# Residue replacements in a minibinder against a rubrerythrin diiron-binding domain protein

The target is a rubrerythrin diiron-binding domain-containing protein from Pseudomonadota.

Target sequence: MTDIHDAALFLAHACALEEDAANRFADLSETMKTYGNQEVAAFFGQMAKFSRMHLAEARERSGFRQIPDLKPEDFQWPDGDSPEAASMEGSHYLMTVEYALELALESEKRGLAFYAEVAKTTTDSEVRMMAEEFAAEEAEHVAQLEVWAKRYPALQG

Starting binder sequence: MLEVFILELALITVTQLEEIARRDYFQAYEAAEAIMPELTDEGAREAIQRVLRRKHRRYAELRRERRRVRRELRRAERRLERALR

Predicted structure:
């Protein structure tokens, strides 16, 4: 159970989550460029861009608040670690679009779970509103990624 | 094929951000309209107007981006459809 009832604390978590996702996807994109896999590299590059757009939104929502620079121990992640700090396993073998979709889907689901949990458990109405909005954004990404994950094998024949 | 998928995600993302920015701007506009007649401090009036201009600019930028992404998605969908014939 998360204990996030303050807008500045929530936004600090949101910024950390989105920045970590952006950095992870950018690293994956660079790895795929090294392998010469331009299509998957472009996909991960775009996923990094989406995370940076969400980071910009979280920063805009701070308004005049000071967003604290939390130490790792000050974060209140449900599982003890940032959702975007989850597994990097398999990054060395990102040779297929199918696997790239799985990695992106996994990342978006972890973000969704975090925002949804905050929306469910917070006692602050502003935090709830922001968490619900961010969860809705992640949920649409998850839904679209799931559609493509099911369609992609069929399109490849 | 990934082109269509990437653009679909971009459209979803930008559309949601645009709606949030639109709501934020109009809420700020209505709040400012309610209190502006009572303000006598020119500095306070100007500060409020700066906030309104910033929020309007963000909304307008996201709206333009949504329209651009939608056009590109339509083009990509036509390319995919032709490739699948």
């Amino acid at each position: 159970m998360t204990d996030i009832h303050d807008a500045a604390l929530f936004l600090a978590h949101a910024c950390a989550l989105e920045e970590d996702a952006a950095n992870r996807f950018a690293d994956l994109s660079e790895t795929m460029k090294t392998y010469g896999n331009q299509e998957v590299a472009a996909f991960f590059g775009q996923m990094a861009k989406f995370s940076r757009m969400h980071l910009a939104e979280a920063r805009e929502r701070s308004g005049f608040r000071q967003i604290p620079d939390l130490k790792p121990e000050d974060f209140q992640w449900p599982d003890g670690d940032s959702p975007e700090a989850a597994s990097m396993e398999g990054s060395h073998y990102l040779m297929t679009v199918e696997y790239a979709l799985e990695l992106a889907l996994e990342s978006e689901k972890r973000g969704l779970a975090f925002y949804a949990e905050v929306a469910k458990t917070t006692t602050d109405s502003e935090v709830r509103m922001m968490a619900e909005e961010f969860a809705a954004e992640e949920a649409e990404h998850v839904a679209q990624l799931e559609v493509w994950a099911k369609r992609y094998p069929a399109l490849q024949g | 094929m990934l082109e269509v998928f990437i653009l679909e995600l971009a459209l979803i993302t930008v559309t949601q951000l645009e709606e949030i920015a639109r709501r934020d701007y109009f809420q700020a506009y209505e709040a400012a309209e309610a209190i502006m007649p009572e303000l006598t401090d020119e500095g306070a009036r100007e500060a409020i107007q700066r906030v309104l201009r910033r929020k309007h600019r963000r909304y307008a930028e996201l709206r333009r981006e949504r329209r651009r992404v939608r056009r590109e998605l339509r083009r990509a969908e036509r390319r995919l459809e032709r490739a699948l014939r």

All structures and outcomes here are computed predictions, not laboratory measurements.

## p.Phe5Asn

In the prediction, p.Phe5Asn seems to leave affinity roughly intact. Binder Phe5, in the first helix, lies against target Phe43, Leu101, Gln144, Leu145 and Trp148. The smaller, polar asparagine keeps only Trp148 but hydrogen-bonds to target Tyr152, while binder Glu8 gains a salt bridge to target Arg151. These polar contacts may offset the lost packing. The starting design remains the current lead.

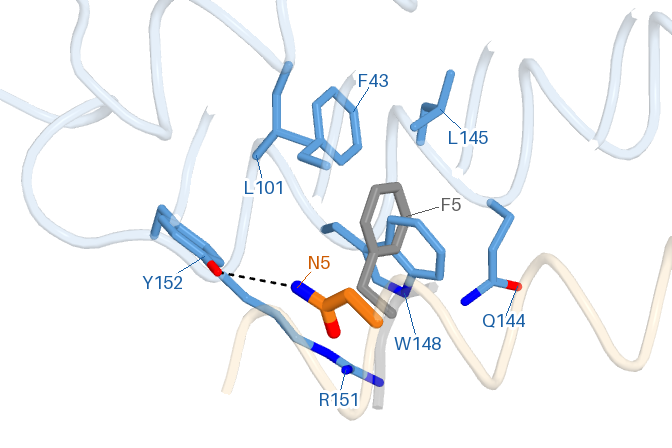
Binder p.Phe5Asn, with the old side chain in gray, the new one in orange, and target residues including Phe43, Trp148 and Tyr152 in blue. Throughout, dashed lines are the polar contacts of just the one model drawn; the discussion ignores those that don't recur across predictions.

## p.Ala10Tyr

For p.Ala10Tyr, binding is expected to hold. Binder Ala10, in the first helix, touches target Phe50. Tyrosine additionally reaches target Met53 and hydrogen-bonds to target Lys49, so a ring appears to fit without bringing a clear benefit. The variant is not retained.

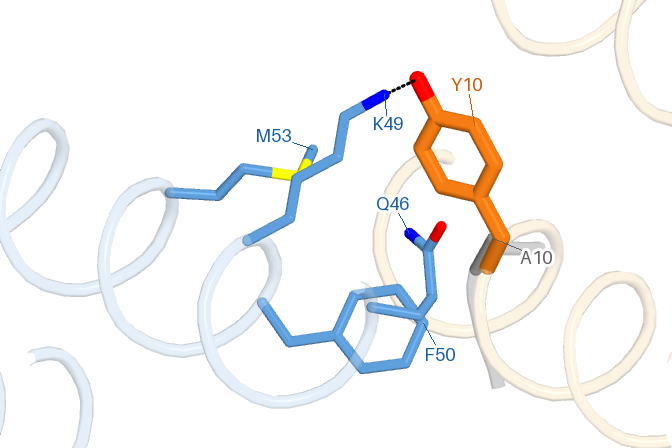
Binder p.Ala10Tyr beside target Lys49, Phe50 and Met53.

## p.Met1Arg

With p.Met1Arg, predicted affinity is maintained. The binder's N-terminal methionine rests on target Tyr152 and Leu155. Arginine gives up the former but hydrogen-bonds to the backbone of the latter, apparently an even trade. The current lead stands.

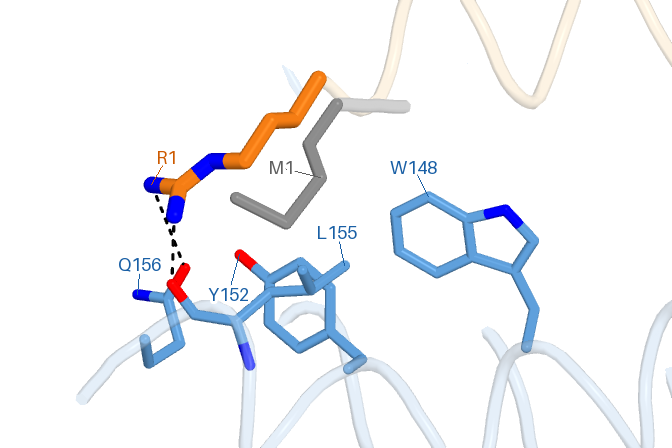
Binder p.Met1Arg near target Tyr152 and Leu155.

## p.Met1Ser

As modelled, p.Met1Ser probably improves binding. The short serine leaves target Tyr152 and Leu155 and only grazes target Trp148, while binder Glu8 loses its hydrogen bonds to target Gln144 and Trp148. These losses do not explain the gain. The variant becomes the current lead.

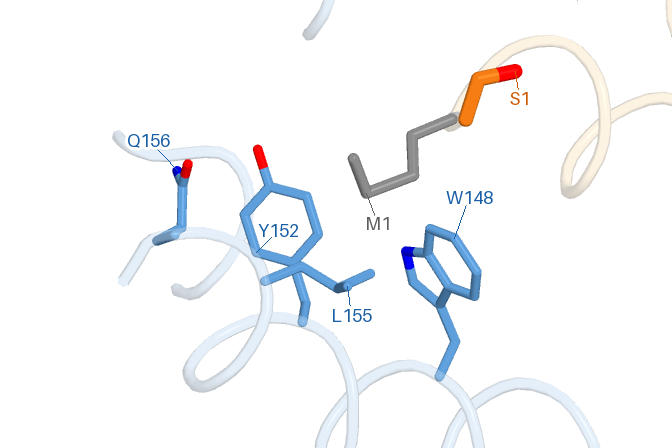
Binder p.Met1Ser with target Trp148, Tyr152 and Leu155.

## p.Leu2Val + p.Leu9Pro + p.Leu62Met

The combination p.Leu2Val + p.Leu9Pro + p.Leu62Met counts as a large setback for predicted binding and is discarded. In the current lead, binder Leu2 contacts target Glu39, Phe43 and Val97, binder Leu9 contacts target Phe50, His141 and Gln144, and binder Leu62 brushes target Met53. The variant cannot be placed reliably. Proline may disrupt the first helix, although its effect is not isolated.

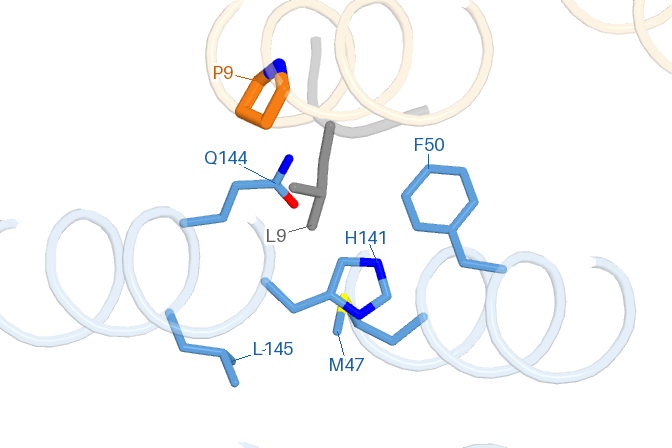
Binder p.Leu9Pro with target Phe50, His141 and Gln144.

## p.Phe5Tyr + p.Leu17Met

For p.Phe5Tyr + p.Leu17Met, the computed verdict is a loss. Binder Met17 keeps leucine's contacts with target Met53, His54 and Glu57. Binder Tyr5 stays on target Trp148 but exchanges target Gln144 and Leu145 for Arg151 and Tyr152, and binder Leu2 loses target Phe43. The added hydroxyl may suit the original site poorly, though either replacement could be responsible. Neither is kept.

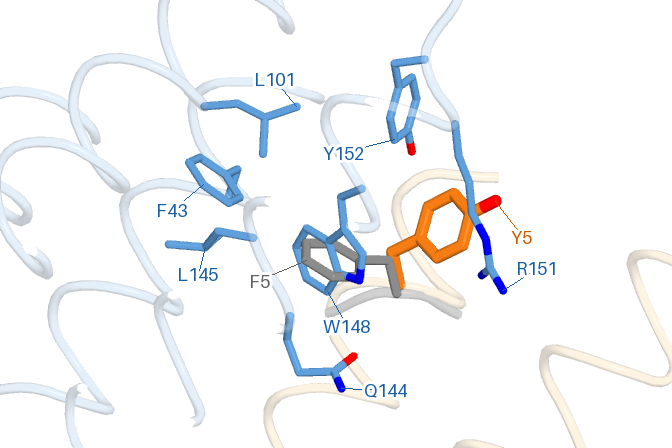
Binder p.Phe5Tyr among target Leu145, Trp148, Arg151 and Tyr152.

## p.Ile6Asn

The replacement p.Ile6Asn seems to diminish predicted affinity. Binder Ile6 lies against target Phe43 and Gln46, whereas asparagine retains only Phe43. Reduced packing and asparagine's low helix propensity may outweigh gains elsewhere, including a salt bridge from binder Glu65 to target Lys49. The current lead is unchanged.

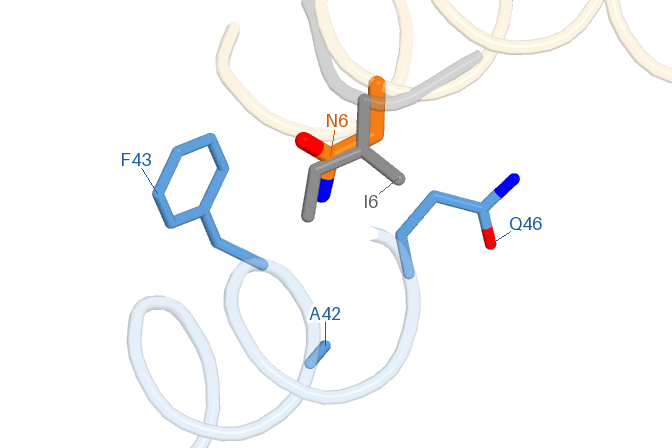
Binder p.Ile6Asn beside target Ala42, Phe43 and Gln46.

## p.Leu9Gln

For p.Leu9Gln, binding is expected to fall sharply, and the variant is dropped. Binder Leu9 sits among target Phe50, His141 and Gln144, and no dependable bound arrangement emerges with glutamine. A polar amide is probably costly to bury where leucine provides nonpolar packing.

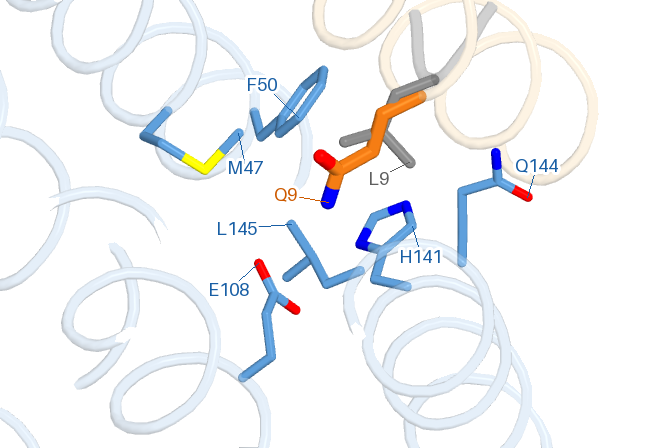
Binder p.Leu9Gln with target Met47, Phe50, His141 and Leu145.

## p.Ser1Ala + p.Phe5Tyr + p.Leu17Gly

With p.Ser1Ala + p.Phe5Tyr + p.Leu17Gly, predicted affinity worsens, and the complex is too uncertain to assign new contacts. Alanine removes a hydroxyl near target Trp148, and tyrosine adds one. Glycine deletes the side chain that meets target Met53, His54 and Glu57 and may loosen the helix. The individual effects are unresolved, and the current lead stays.

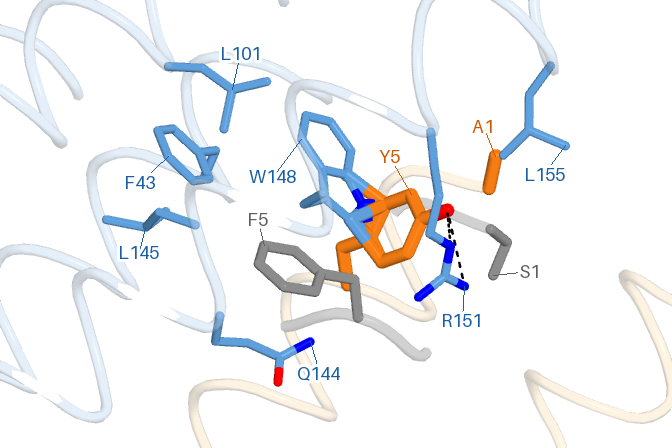
Binder p.Ser1Ala + p.Phe5Tyr with target Leu145, Trp148 and Leu155.

## p.Phe5Leu + p.Ile20Tyr

The pair p.Phe5Leu + p.Ile20Tyr probably improves modelled binding. Binder Leu5 preserves contact with target Gln144, Leu145 and Trp148, and binder Glu8 regains its hydrogen bonds to target Gln144 and Trp148. Farther along the helix, binder Tyr20 reaches target Glu57 and Arg61, whereas isoleucine touches target Glu137. The compact leucine, the longer tyrosine or both may help, despite some packing lost elsewhere. Both enter the current lead.

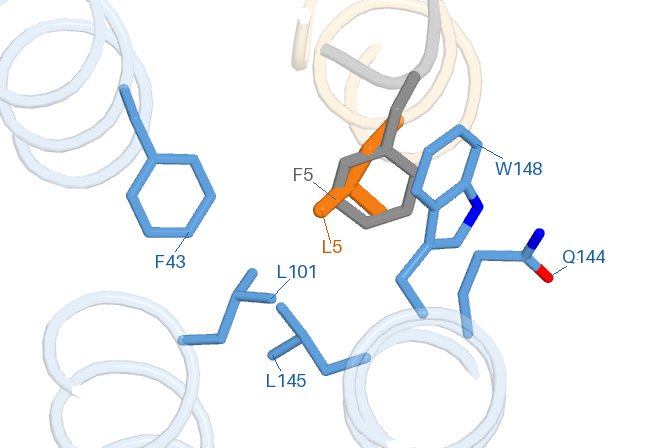
Binder p.Phe5Leu against target Gln144, Leu145 and Trp148.

## p.Tyr29Lys

The replacement p.Tyr29Lys counts as a win for predicted binding and is carried forward. Neither side chain at this first-helix position makes lasting contact with the target. Elsewhere, target Lys49 gains a salt bridge with binder Glu65 but also nears the like-charged binder Arg68. The benefit may be indirect, as the contacts give no clear cause.

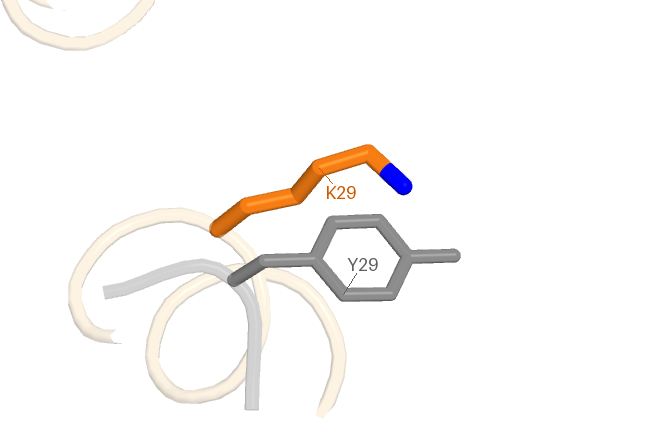
Binder p.Tyr29Lys, with no target residue close enough to be drawn.

## p.Arg23Asp + p.Asp24Gln

For p.Arg23Asp + p.Asp24Gln, the predicted verdict is a loss. Binder Arg23 forms a salt bridge with target Glu133, though it also lies near target Arg61, and binder Asp24 sits near the like-charged target Glu60. Neither new residue engages the target consistently, and binder Lys55 loses its bridge to target Glu60. The lost attractions plausibly outweigh the relieved repulsions. The pair is set aside.

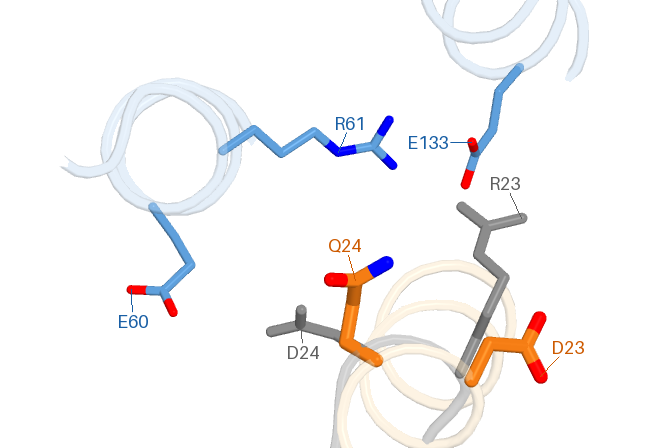
Binder p.Arg23Asp + p.Asp24Gln with target Glu60, Arg61 and Glu133.

## p.Leu17His + p.Glu65Pro

The pair p.Leu17His + p.Glu65Pro seems to diminish computed affinity. Binder His17 keeps leucine's contacts with target Met53 and Glu57, adds target His54 and hydrogen-bonds to target Glu137, which loses its bond to binder Thr13. Binder Pro65 removes the salt bridge to target Lys49 and may distort the second helix. Either replacement could carry the cost, and neither is retained.

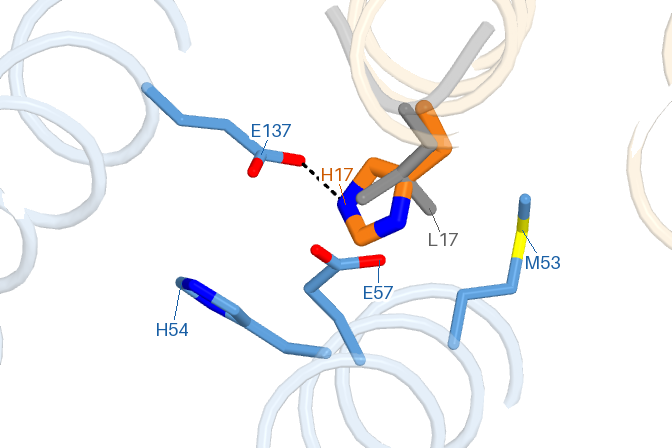
Binder p.Leu17His among target Met53, His54, Glu57 and Glu137.

## p.Ile6Glu + p.Asp24Ala + p.Arg53Lys

For p.Ile6Glu + p.Asp24Ala + p.Arg53Lys, binding is expected to rise. Binder Glu6 preserves isoleucine's packing against target Phe43 and Gln46 and adds a hydrogen bond to the Phe43 backbone. Binder Ala24 removes a negative charge near target Glu60, while binder position 53 has no stable target contact before or after. The new bond and reduced repulsion are both plausible contributors. This variant becomes the current lead.

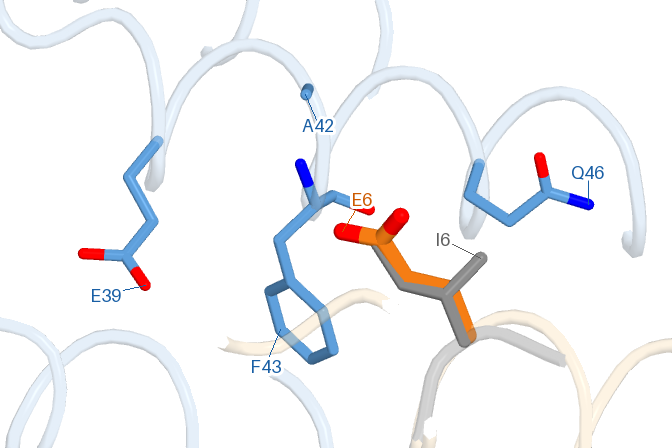
Binder p.Ile6Glu beside target Glu39, Phe43 and Gln46.

## p.Leu9Tyr

With p.Leu9Tyr, predicted affinity worsens greatly. Binder Leu9 is surrounded by target Phe50, His141, Gln144 and Leu145, and tyrosine yields no trustworthy placement. Its ring may be too bulky for the site, or its hydroxyl too polar. The current lead keeps leucine.

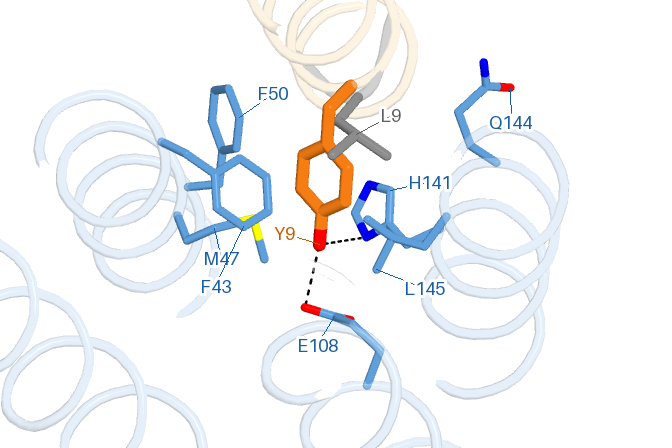
Binder p.Leu9Tyr with target Phe50, His141, Gln144 and Leu145.

## p.Glu6Phe + p.Arg54His + p.Lys55His

The combination p.Glu6Phe + p.Arg54His + p.Lys55His probably impairs modelled binding severely. Binder Phe6 still touches target Phe43 and Gln46 but lacks the backbone hydrogen bond. In the binder's second helix, Arg54 and Lys55 each form a salt bridge with target Glu60, whereas His54 offers only a hydrogen bond and His55 hardly reaches it. Histidine is mostly uncharged at neutral pH, so weaker charge pairing may contribute. The variant is rejected.

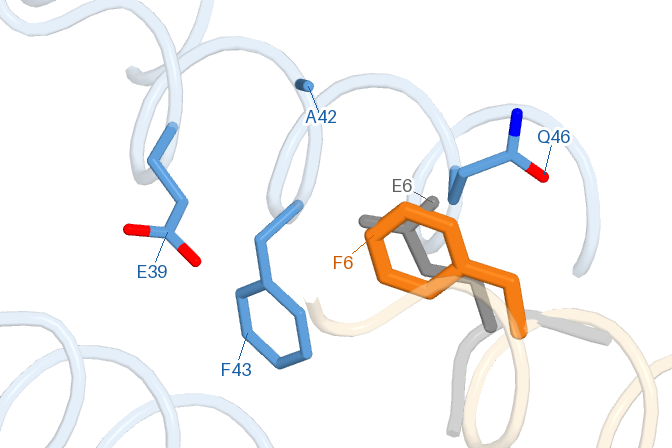
Binder p.Glu6Phe beside target Glu39, Phe43 and Gln46.

## Overall best design

The best design carries p.Met1Ser + p.Phe5Leu + p.Ile6Glu + p.Ile20Tyr + p.Asp24Ala + p.Tyr29Lys + p.Arg53Lys. It is predicted to bind far better than the starting design, and its interface is modelled with confidence.

Final binder sequence: SLEVLELELALITVTQLEEYARRAYFQAKEAAEAIMPELTDEGAREAIQRVLKRKHRRYAELRRERRRVRRELRRAERRLERALR

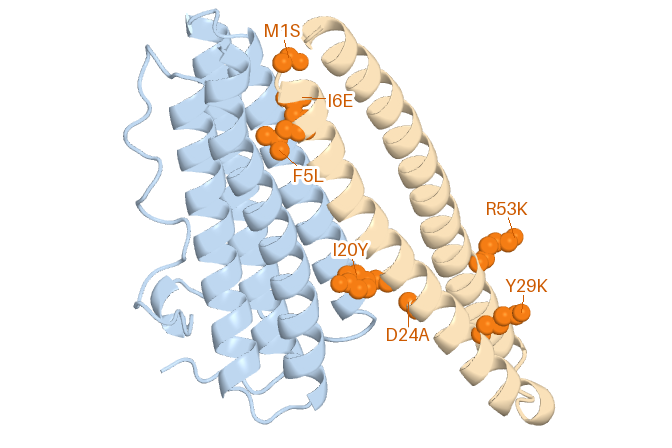
The whole final complex, with the target in pale blue, the binder in pale orange and side chains that differ from the start as orange spheres.

## What the predictions favor

The predictions favor a first helix that presents nonpolar side chains to the target. Binder Leu9, against target Phe50, His141, Gln144 and Leu145, is the clearest requirement, since both glutamine and tyrosine are heavily penalized there. Binder Leu2 and Leu5 extend the packing to target Phe43 and Trp148, and binder Leu17 covers target Met53. Binder position 5 also tolerates asparagine, and position 10 accepts tyrosine. Position 6 appears to need a side chain that reaches both target Phe43 and Gln46. Serine at binder position 1 and lysine at 29 each help, for unclear reasons.

Around this core, the favored binder hydrogen-bonds through Glu6, Glu8, Thr13, Gln16 and Tyr20. It also meets acidic target residues with positive charge: binder Arg23 pairs with target Glu133, binder Arg54 and Lys55 with target Glu60, and binder Arg58 with target Glu57. On the less direct evidence of combined replacements, the predictions argue against removing the charges at binder positions 23, 54 and 55, placing an acid near target Glu60, using tyrosine at binder position 5, or introducing proline or glycine into the helices.